User: The target is a phosphoesterase from Planctomycetota: MKIGIMADIHDNVDNLRHAIGLFNAVGCRAVLLAGDFVSPLVVPSMRKLHGQVVACFGDNDGNQTGIAGGMKIVGVLGQPPLCWKSPDGVKFLMCHQLQDVQHCIGDAQVVIFAHTHRPSIARDRHGRLFVNPGEVAGWMFRRPSVAVYDTETGEAEIVNLPAMPPAVEIEQWA

The starting design is a 63-residue minibinder: QYYEFELGNEEDLEKFLKVQKKDFKELIKEVEKEGGPGNREIVREIEKRRFEFVKAMKKIWKQ

Modelled complex:
Amino acid sequence: MKIGIMADIHDNVDNLRHAIGLFNAVGCRAVLLAGDFVSPLVVPSMRKLHGQVVACFGDNDGNQTGIAGGMKIVGVLGQPPLCWKSPDGVKFLMCHQLQDVQHCIGDAQVVIFAHTHRPSIARDRHGRLFVNPGEVAGWMFRRPSVAVYDTETGEAEIVNLPAMPPAVEIEQWA
Amino acid sequence: QYYEFELGNEEDLEKFLKVQKKDFKELIKEVEKEGGPGNREIVREIEKRRFEFVKAMKKIWKQ
């Protein structure tokens, strides 16, 4: 089954809508959000996800009460680290900052982290997969992305989202 | 461009970390080029994120 992975939305609702469209089109049975919504404004769009939504908070989630309120009808939300097991038995460990799991990796098969905004997929010598989906926002590196994990293959893929249009109006003024 | 890494040994780990550090260095250069108030604090935050990630990844990998 396909598992969607995203993080670091930072109120970019347009890029979030692209991510939702992608996850629904590939048929993700669940979507894991590794924190930094940043405001409750991003939560209503997530109702359009077809899969189960499982999320944790990030370091920039300032209005956690507002986010939790909106998430009541969307899915599961908790503080990192958050353990989640796929319907077919793959063990996920999710955090926002990787240091939050450094003492509790356990028997996790897939470790999801974020915060750096830099997408990566790394497999350690024990076969454990470390996935950073990058940033939905695109504010830090201008390369917005998500990840998709396939429980049947044990592989993940980084998927780039459509780039934001350049600020052409500003360039014309210079 | 390459997002995928196999960390079978310590040399592989150091190559992975080097790629991550490069992106932070480029981001710092862009912040310094813009100039302006608060740039020193922005650079410190970027360096903190890089340092904490590298430290955590090394610790986890050695387990």

How does it sit on the target?

Model: The binder's first strand pairs with a target strand, with Tyr3 and Phe5 making backbone hydrogen bonds to target Ile121 and Arg123. Its first helix lies across target Thr116, Arg118, Met140 and Phe141. Its second helix sets Phe53, Met57 and Ile60 against a largely hydrophobic patch that includes target Leu98, Ile105, Phe113 and Phe130.

All structures and effects here are computed, by comparing predicted interfaces, and none is measured. Each mutant is judged against the reference, meaning the best design so far.

User: What does Trp61→Tyr do, near the end of the second helix?

Model: It is predicted to be harmless. Tyrosine keeps the tryptophan's contact and backbone hydrogen bond with target Arg125, adds another hydrogen bond to it and reaches target Asp124. These additions bring no clear gain, so the starting design remains the reference.

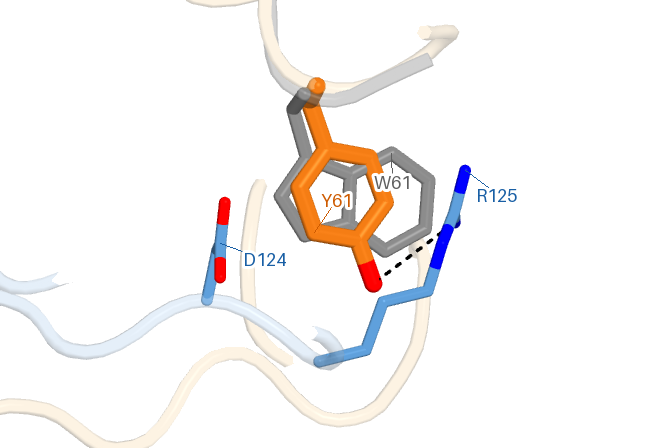
Trp61→Tyr beside target Asp124 and Arg125, with the old side chain gray, the new one orange and target residues blue. These views use one predicted model apiece and draw its polar contacts as dashes; only those that persist from model to model count as bonds in the text.

User: And Leu27→Tyr, in the first helix?

Model: The mutant ranks about the same and is not kept. Both side chains rest against target Met140 and Phe141, a nonpolar surface that seems to accept either an aliphatic group or a ring.

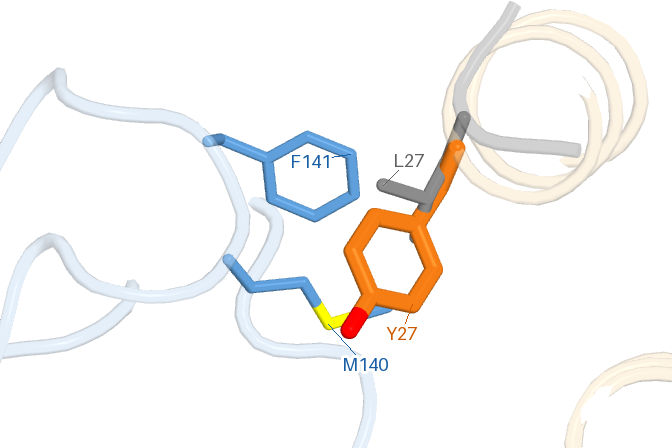
Leu27→Tyr with target Met140 and Phe141.

User: What about Phe5→Tyr, in the strand?

Model: Predicted binding is essentially unchanged, so phenylalanine stays. The backbone still bonds to target Ile121 and Arg123, and the residue still covers target Ala122. The added hydroxyl finds no new partner on the target.

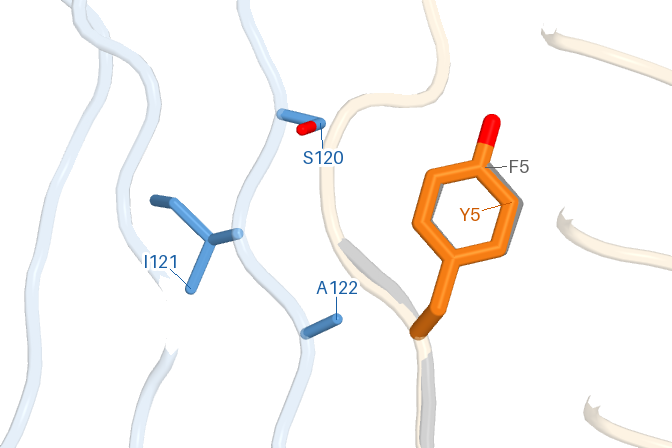
Phe5→Tyr with target Ser120, Ile121 and Ala122.

User: How does Phe24→Leu fare, in the first helix?

Model: It comes out level in the prediction and is not adopted. Phenylalanine touches target Thr116, whereas leucine touches target Phe141, so one contact may make up for the other.

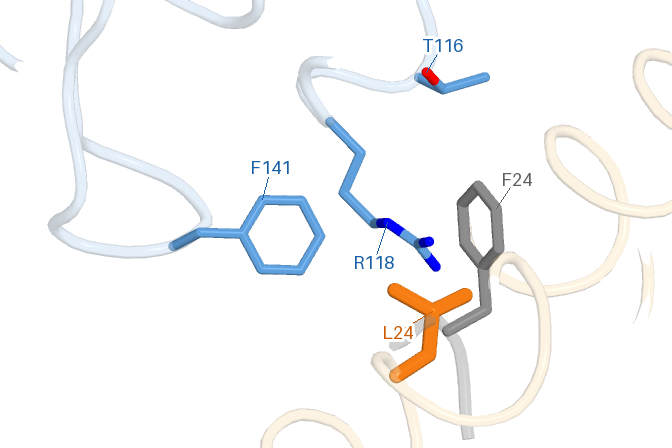
Phe24→Leu with target Thr116, Arg118 and Phe141.

User: What happens with Ile60→Arg, in the second helix?

Model: It ranks far worse and is dropped. Isoleucine nestles among target Leu98, Gln102, Ile105 and Phe130. The mutant cannot be placed reliably on the target, so its contacts are unknown. A likely cause is the cost of burying a long, charged side chain in a mostly nonpolar pocket.

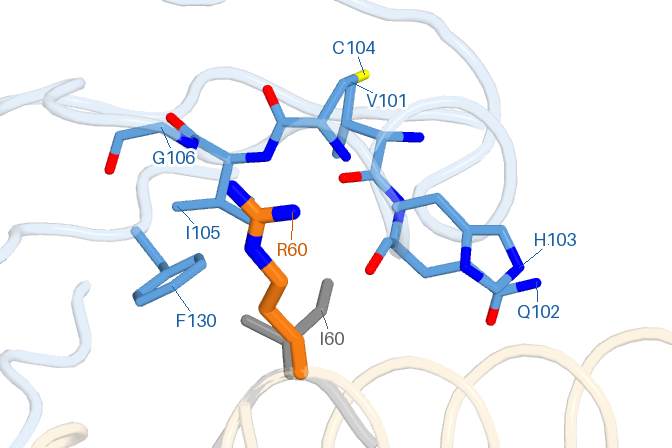
Ile60→Arg overlaid on the reference pose, near target Val101, Gln102, Ile105 and Phe130.

User: What of Glu4→Trp in the strand, together with Lys62→Glu in the second helix?

Model: The pair is computed to be neutral, and neither edit is kept. Trp4 retains the contact with target Ile121 and adds target Glu155. Glu62 loses the lysine's backbone hydrogen bond to target Arg125, and the salt bridge from binder Glu30 to target Arg142 also goes. Gains and losses may cancel.

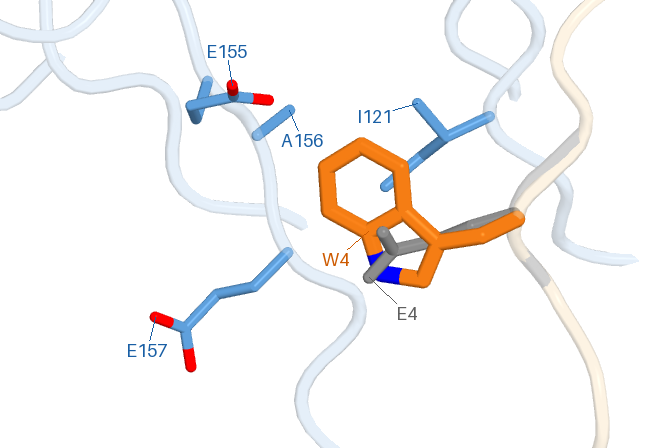
Glu4→Trp with target Ile121, Glu155 and Glu157.

User: And Arg49→Tyr with Ile60→Leu, both in the second helix?

Model: This mutant ranks alongside the reference without replacing it. Tyr49 stays against target His115 and reaches target Gln97 and Gln99, trading a hydrogen bond to the target backbone at His115 for one at Leu98. Leu60 meets the same pocket residues as isoleucine, as suits a side chain of similar size and hydrophobicity.

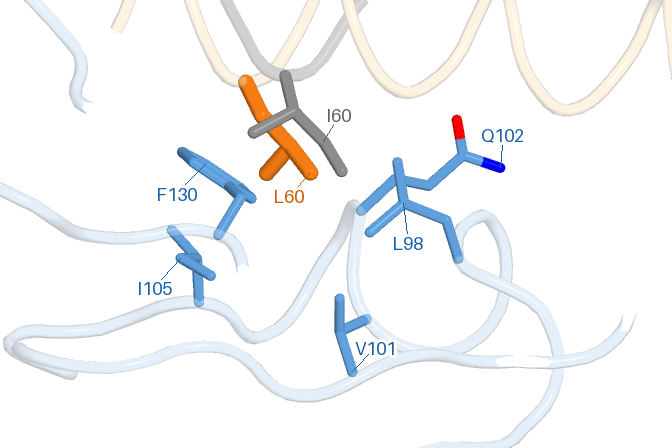
Ile60→Leu with target Leu98, Gln102, Ile105 and Phe130.

User: What does Trp61→Ser do?

Model: Predicted binding is weaker, so tryptophan stays. Serine preserves the backbone hydrogen bond to target Arg125 but no longer lies against that residue. Since tyrosine is tolerated here, the useful feature is probably a broad aromatic face next to the arginine.

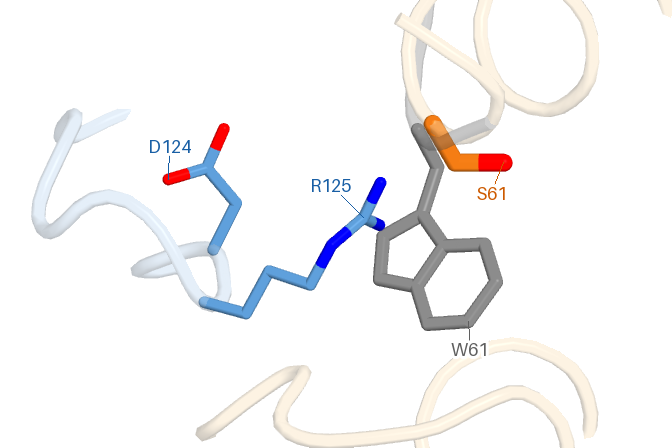
Trp61→Ser with target Asp124 and Arg125.

User: How about Ile60→Val?

Model: The edit is predicted to be harmless, though it is not carried forward. Valine, one carbon smaller, loses target Leu98 but still meets target Gln102, Ile105 and Phe130. The pocket apparently tolerates a slightly smaller nonpolar occupant.

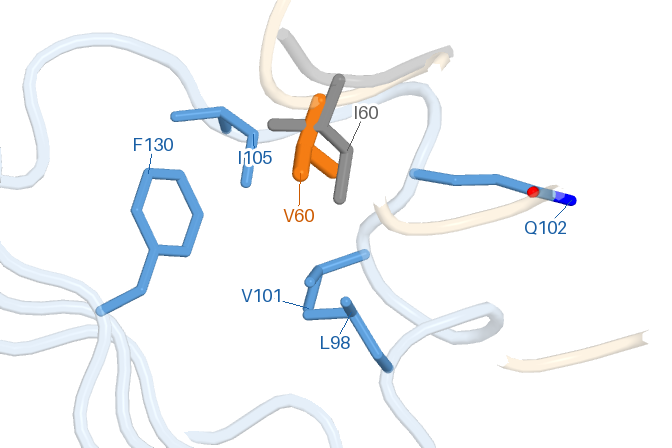
Ile60→Val with target Leu98, Gln102, Ile105 and Phe130.

User: And Phe5→Ile?

Model: It comes out behind in the prediction and is discarded. Its own contacts do not explain why, since the strand hydrogen bonds and the contact with target Ala122 persist. Nearby, binder Tyr3 loses target Pro119 and binder Glu4 approaches the like-charged target Glu155, although binder Glu6 gains a salt bridge to target Arg123. Given that tyrosine is tolerated, a ring may help seat this strand.

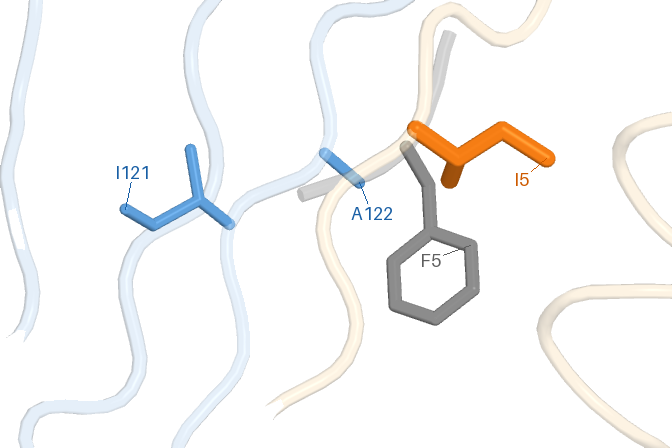
Phe5→Ile with target Ile121 and Ala122.

User: What about Tyr3→Asp, in the same strand?

Model: It comes out ahead in the prediction and becomes the reference. Tyr3 lies against target Arg118, Pro119 and Ile158 and hydrogen-bonds to target Ile121 and Asn160, whereas Asp3 only grazes Ile121. However, binder Tyr2 now takes over the contacts with target Arg118, Pro119 and Ile158. The benefit may come from this rearrangement more than from anything the aspartate touches.

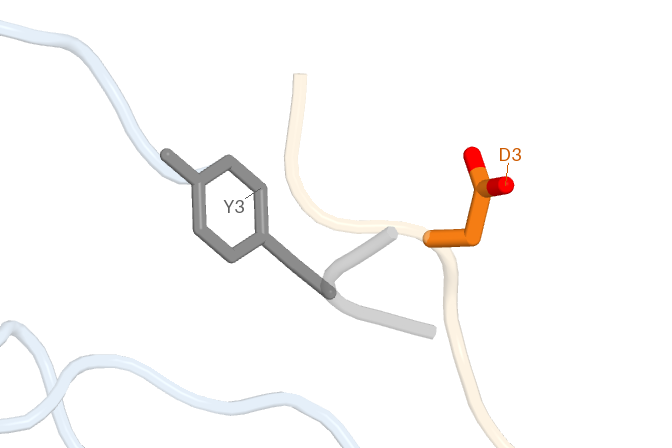
Tyr3→Asp, with the earlier binder overlaid on the mutant's pose.

User: How do Phe24→Asp and Ala56→Leu fare together, one in each helix?

Model: They are computed to be unfavorable and are not kept. In this reference Phe24 touches target Thr116 and Phe141, and aspartate exchanges both for a salt bridge to target Arg118. Leu56 meets target Leu98 and Gln99 just as alanine does, while binder Leu27 loses target Met140. Lost nonpolar contact or crowding at position 56 could be responsible, but neither edit is isolated.

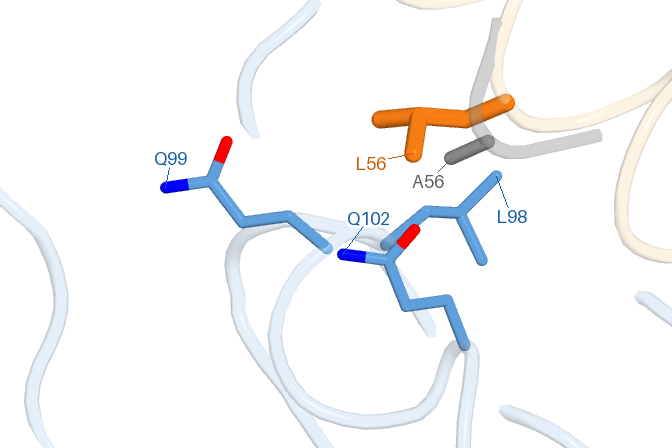
Ala56→Leu with target Leu98, Gln99 and Gln102.

User: What about Phe5→Leu with Ile60→Phe?

Model: Predicted binding is much weaker, and the reference stands. Leu5 keeps the strand hydrogen bonds but loses target Ala122. Phe60 retains the isoleucine's partners and adds target Val101, yet touching more need not mean fitting better. The ring may be too bulky at position 60, missed at position 5, or both.

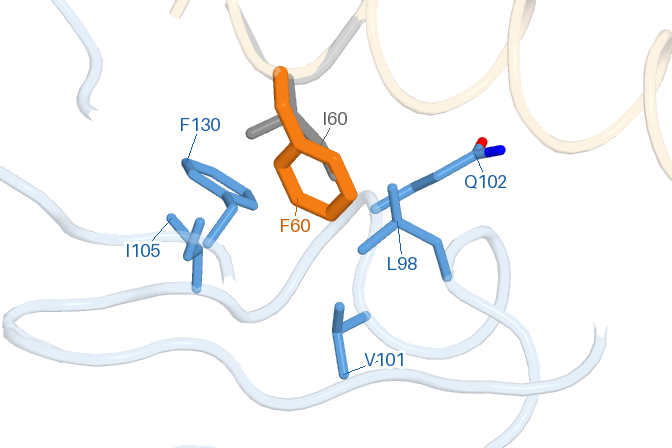
Ile60→Phe with target Leu98, Val101, Gln102, Ile105 and Phe130.

User: What does Leu27→Asn do?

Model: It is predicted to be very harmful and is rejected. Asparagine still sits against target Met140 and Phe141, so the partners are the same but the chemistry differs. Its amide probably gives up water without finding good hydrogen bonds on a surface that suits leucine or tyrosine. Salt bridges also shift elsewhere, with binder Glu4 losing one to target Arg123 while others form.

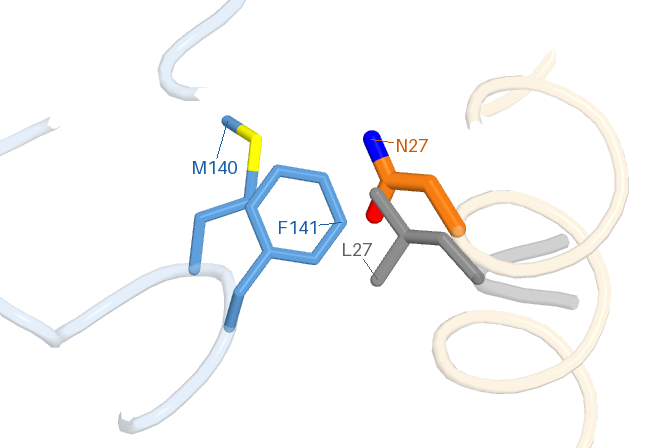
Leu27→Asn with target Met140 and Phe141.

User: And Asp23→His with Leu27→Tyr, a turn apart in the first helix?

Model: This mutant ranks better, and both edits join Asp3 in the reference. His23 gives up the aspartate's salt bridge to target Arg118 but stays against it and adds target Thr116. Tyr27 keeps target Met140 and trades target Phe141 for Thr116. The two rings may cover this surface better together. Leu27→Tyr alone is neutral in the starting design, which suggests a role for His23, but no mutant isolates it.

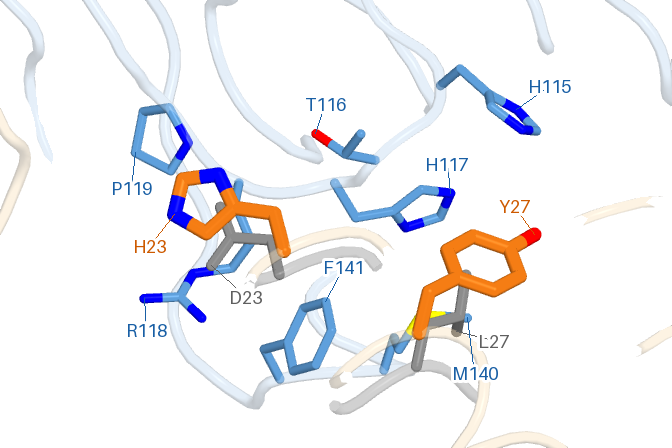
Asp23→His and Leu27→Tyr near target Thr116, Arg118, Met140 and Phe141, with the earlier binder overlaid on the mutant's pose.

User: What happens with Leu7→Ile, in the loop after the strand, plus Ala56→Ser?

Model: The pair falls far behind in the prediction and is dropped. Leu7 lies along target Ala122, Arg123 and Asp124, while isoleucine rests only on Ala122, though its backbone bonds to target Arg123 and Arg125. Ser56 keeps the alanine's contacts with target Gln99 and Gln102 and hydrogen-bonds to the latter. Branching near the backbone may fit the loop poorly, and serine favors helices less than alanine, so either edit could contribute.

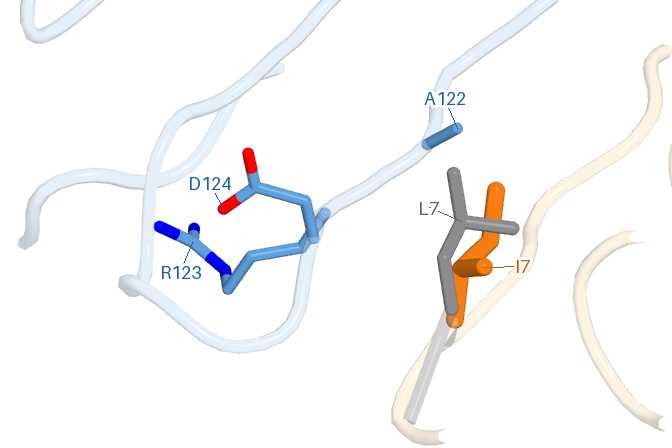
Leu7→Ile with target Ala122, Arg123 and Asp124.

User: How about Phe5→Ile with Gln63→Trp, at the binder's C-terminus?

Model: The combination is computed to be strongly unfavorable and is not adopted. Ile5 again preserves the strand contacts, although binder Leu7 loses target Asp124. Gln63 only brushes target Gln102, Ile105 and His126, whereas tryptophan settles against target His103. Phe5→Ile ranks worse alone in the starting design, so it probably contributes, but the tryptophan's share is unclear.

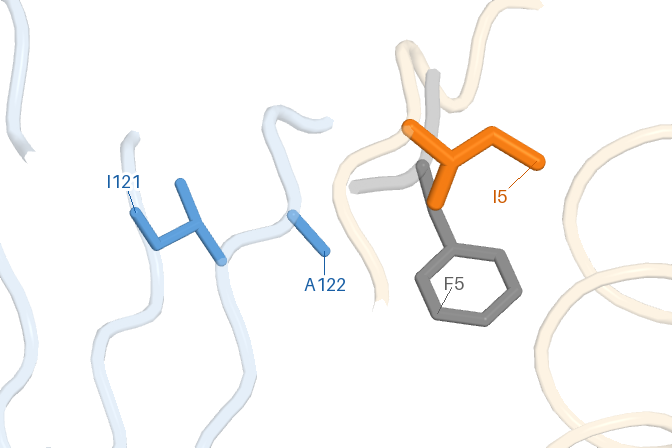
Phe5→Ile beside target Ile121 and Ala122.

User: What does Glu4→His do?

Model: It makes no clear difference to predicted binding, so glutamate stays. In this reference Glu4 only skims target Ile121, and histidine is similarly loose beside target Ile121 and Ala156. This side chain seems to contribute little.

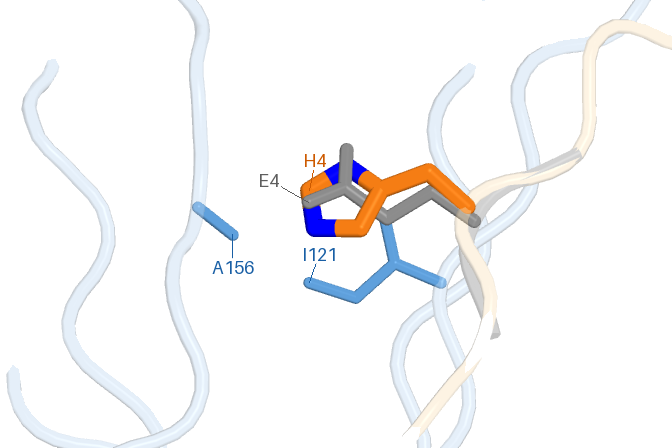
Glu4→His with target Ile121 and Ala156.

User: And Tyr2→Lys, near the N-terminus, with Arg49→Gly?

Model: The mutant ranks about the same, leaving the reference in place. Lys2 has no stable partner, giving up the tyrosine's contacts with target Pro119, Ile121 and Ile158. Arg49 touches target Asp59, Gln97 and His115, with a salt bridge to Asp59, while glycine hardly reaches target Gln97 and Gln99. The contacts do not explain why these losses cost so little, and they caution against treating Tyr2 as essential.

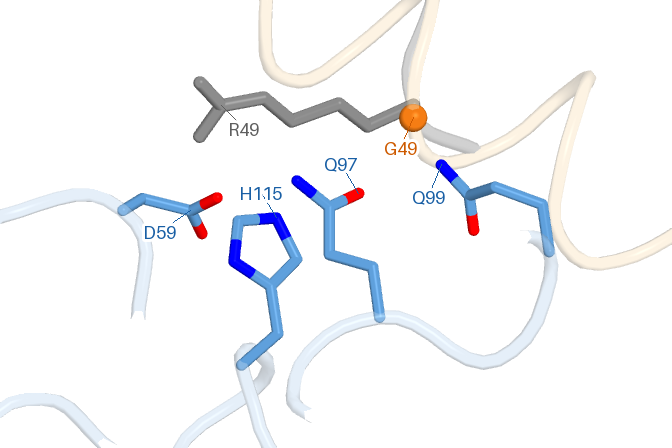
Arg49→Gly with target Asp59, Gln97, Gln99 and His115.

User: Which design is best overall?

Model: The one carrying Tyr3→Asp, Asp23→His and Leu27→Tyr, whose predicted binding is stronger than the starting design's and whose interface is confidently modelled. Its sequence is: QYDEFELGNEEDLEKFLKVQKKHFKEYIKEVEKEGGPGNREIVREIEKRRFEFVKAMKKIWKQ

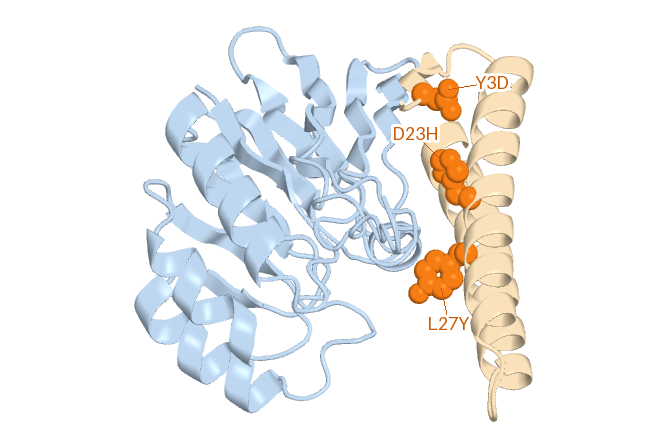
The whole final complex, with the target pale blue, the binder pale orange and the side chains that differ from the start as orange spheres.

User: What does this target want from a binder?

Model: The predictions favor a strand paired with target Ile121 and Arg123, supported by helices that cover the nonpolar patches. Along that stretch of the binder they prefer aspartate to tyrosine at position 3, and an aromatic ring at 5. In the first helix they favor His23 with Tyr27, over target Thr116, Arg118 and Met140. In the second they favor isoleucine, leucine or valine at 60, against target Ile105 and Phe130, and an aromatic residue at 61 beside target Arg125. Binder positions 2, 4, 49 and 62 appear more permissive.

The predictions disfavor arginine at binder position 60, asparagine at 27, serine at 61 and isoleucine at 5. Keeping Leu7, Ala56 and a hydrophobic residue at 24, and avoiding phenylalanine at 60, also looks prudent, though those warnings come only from paired edits.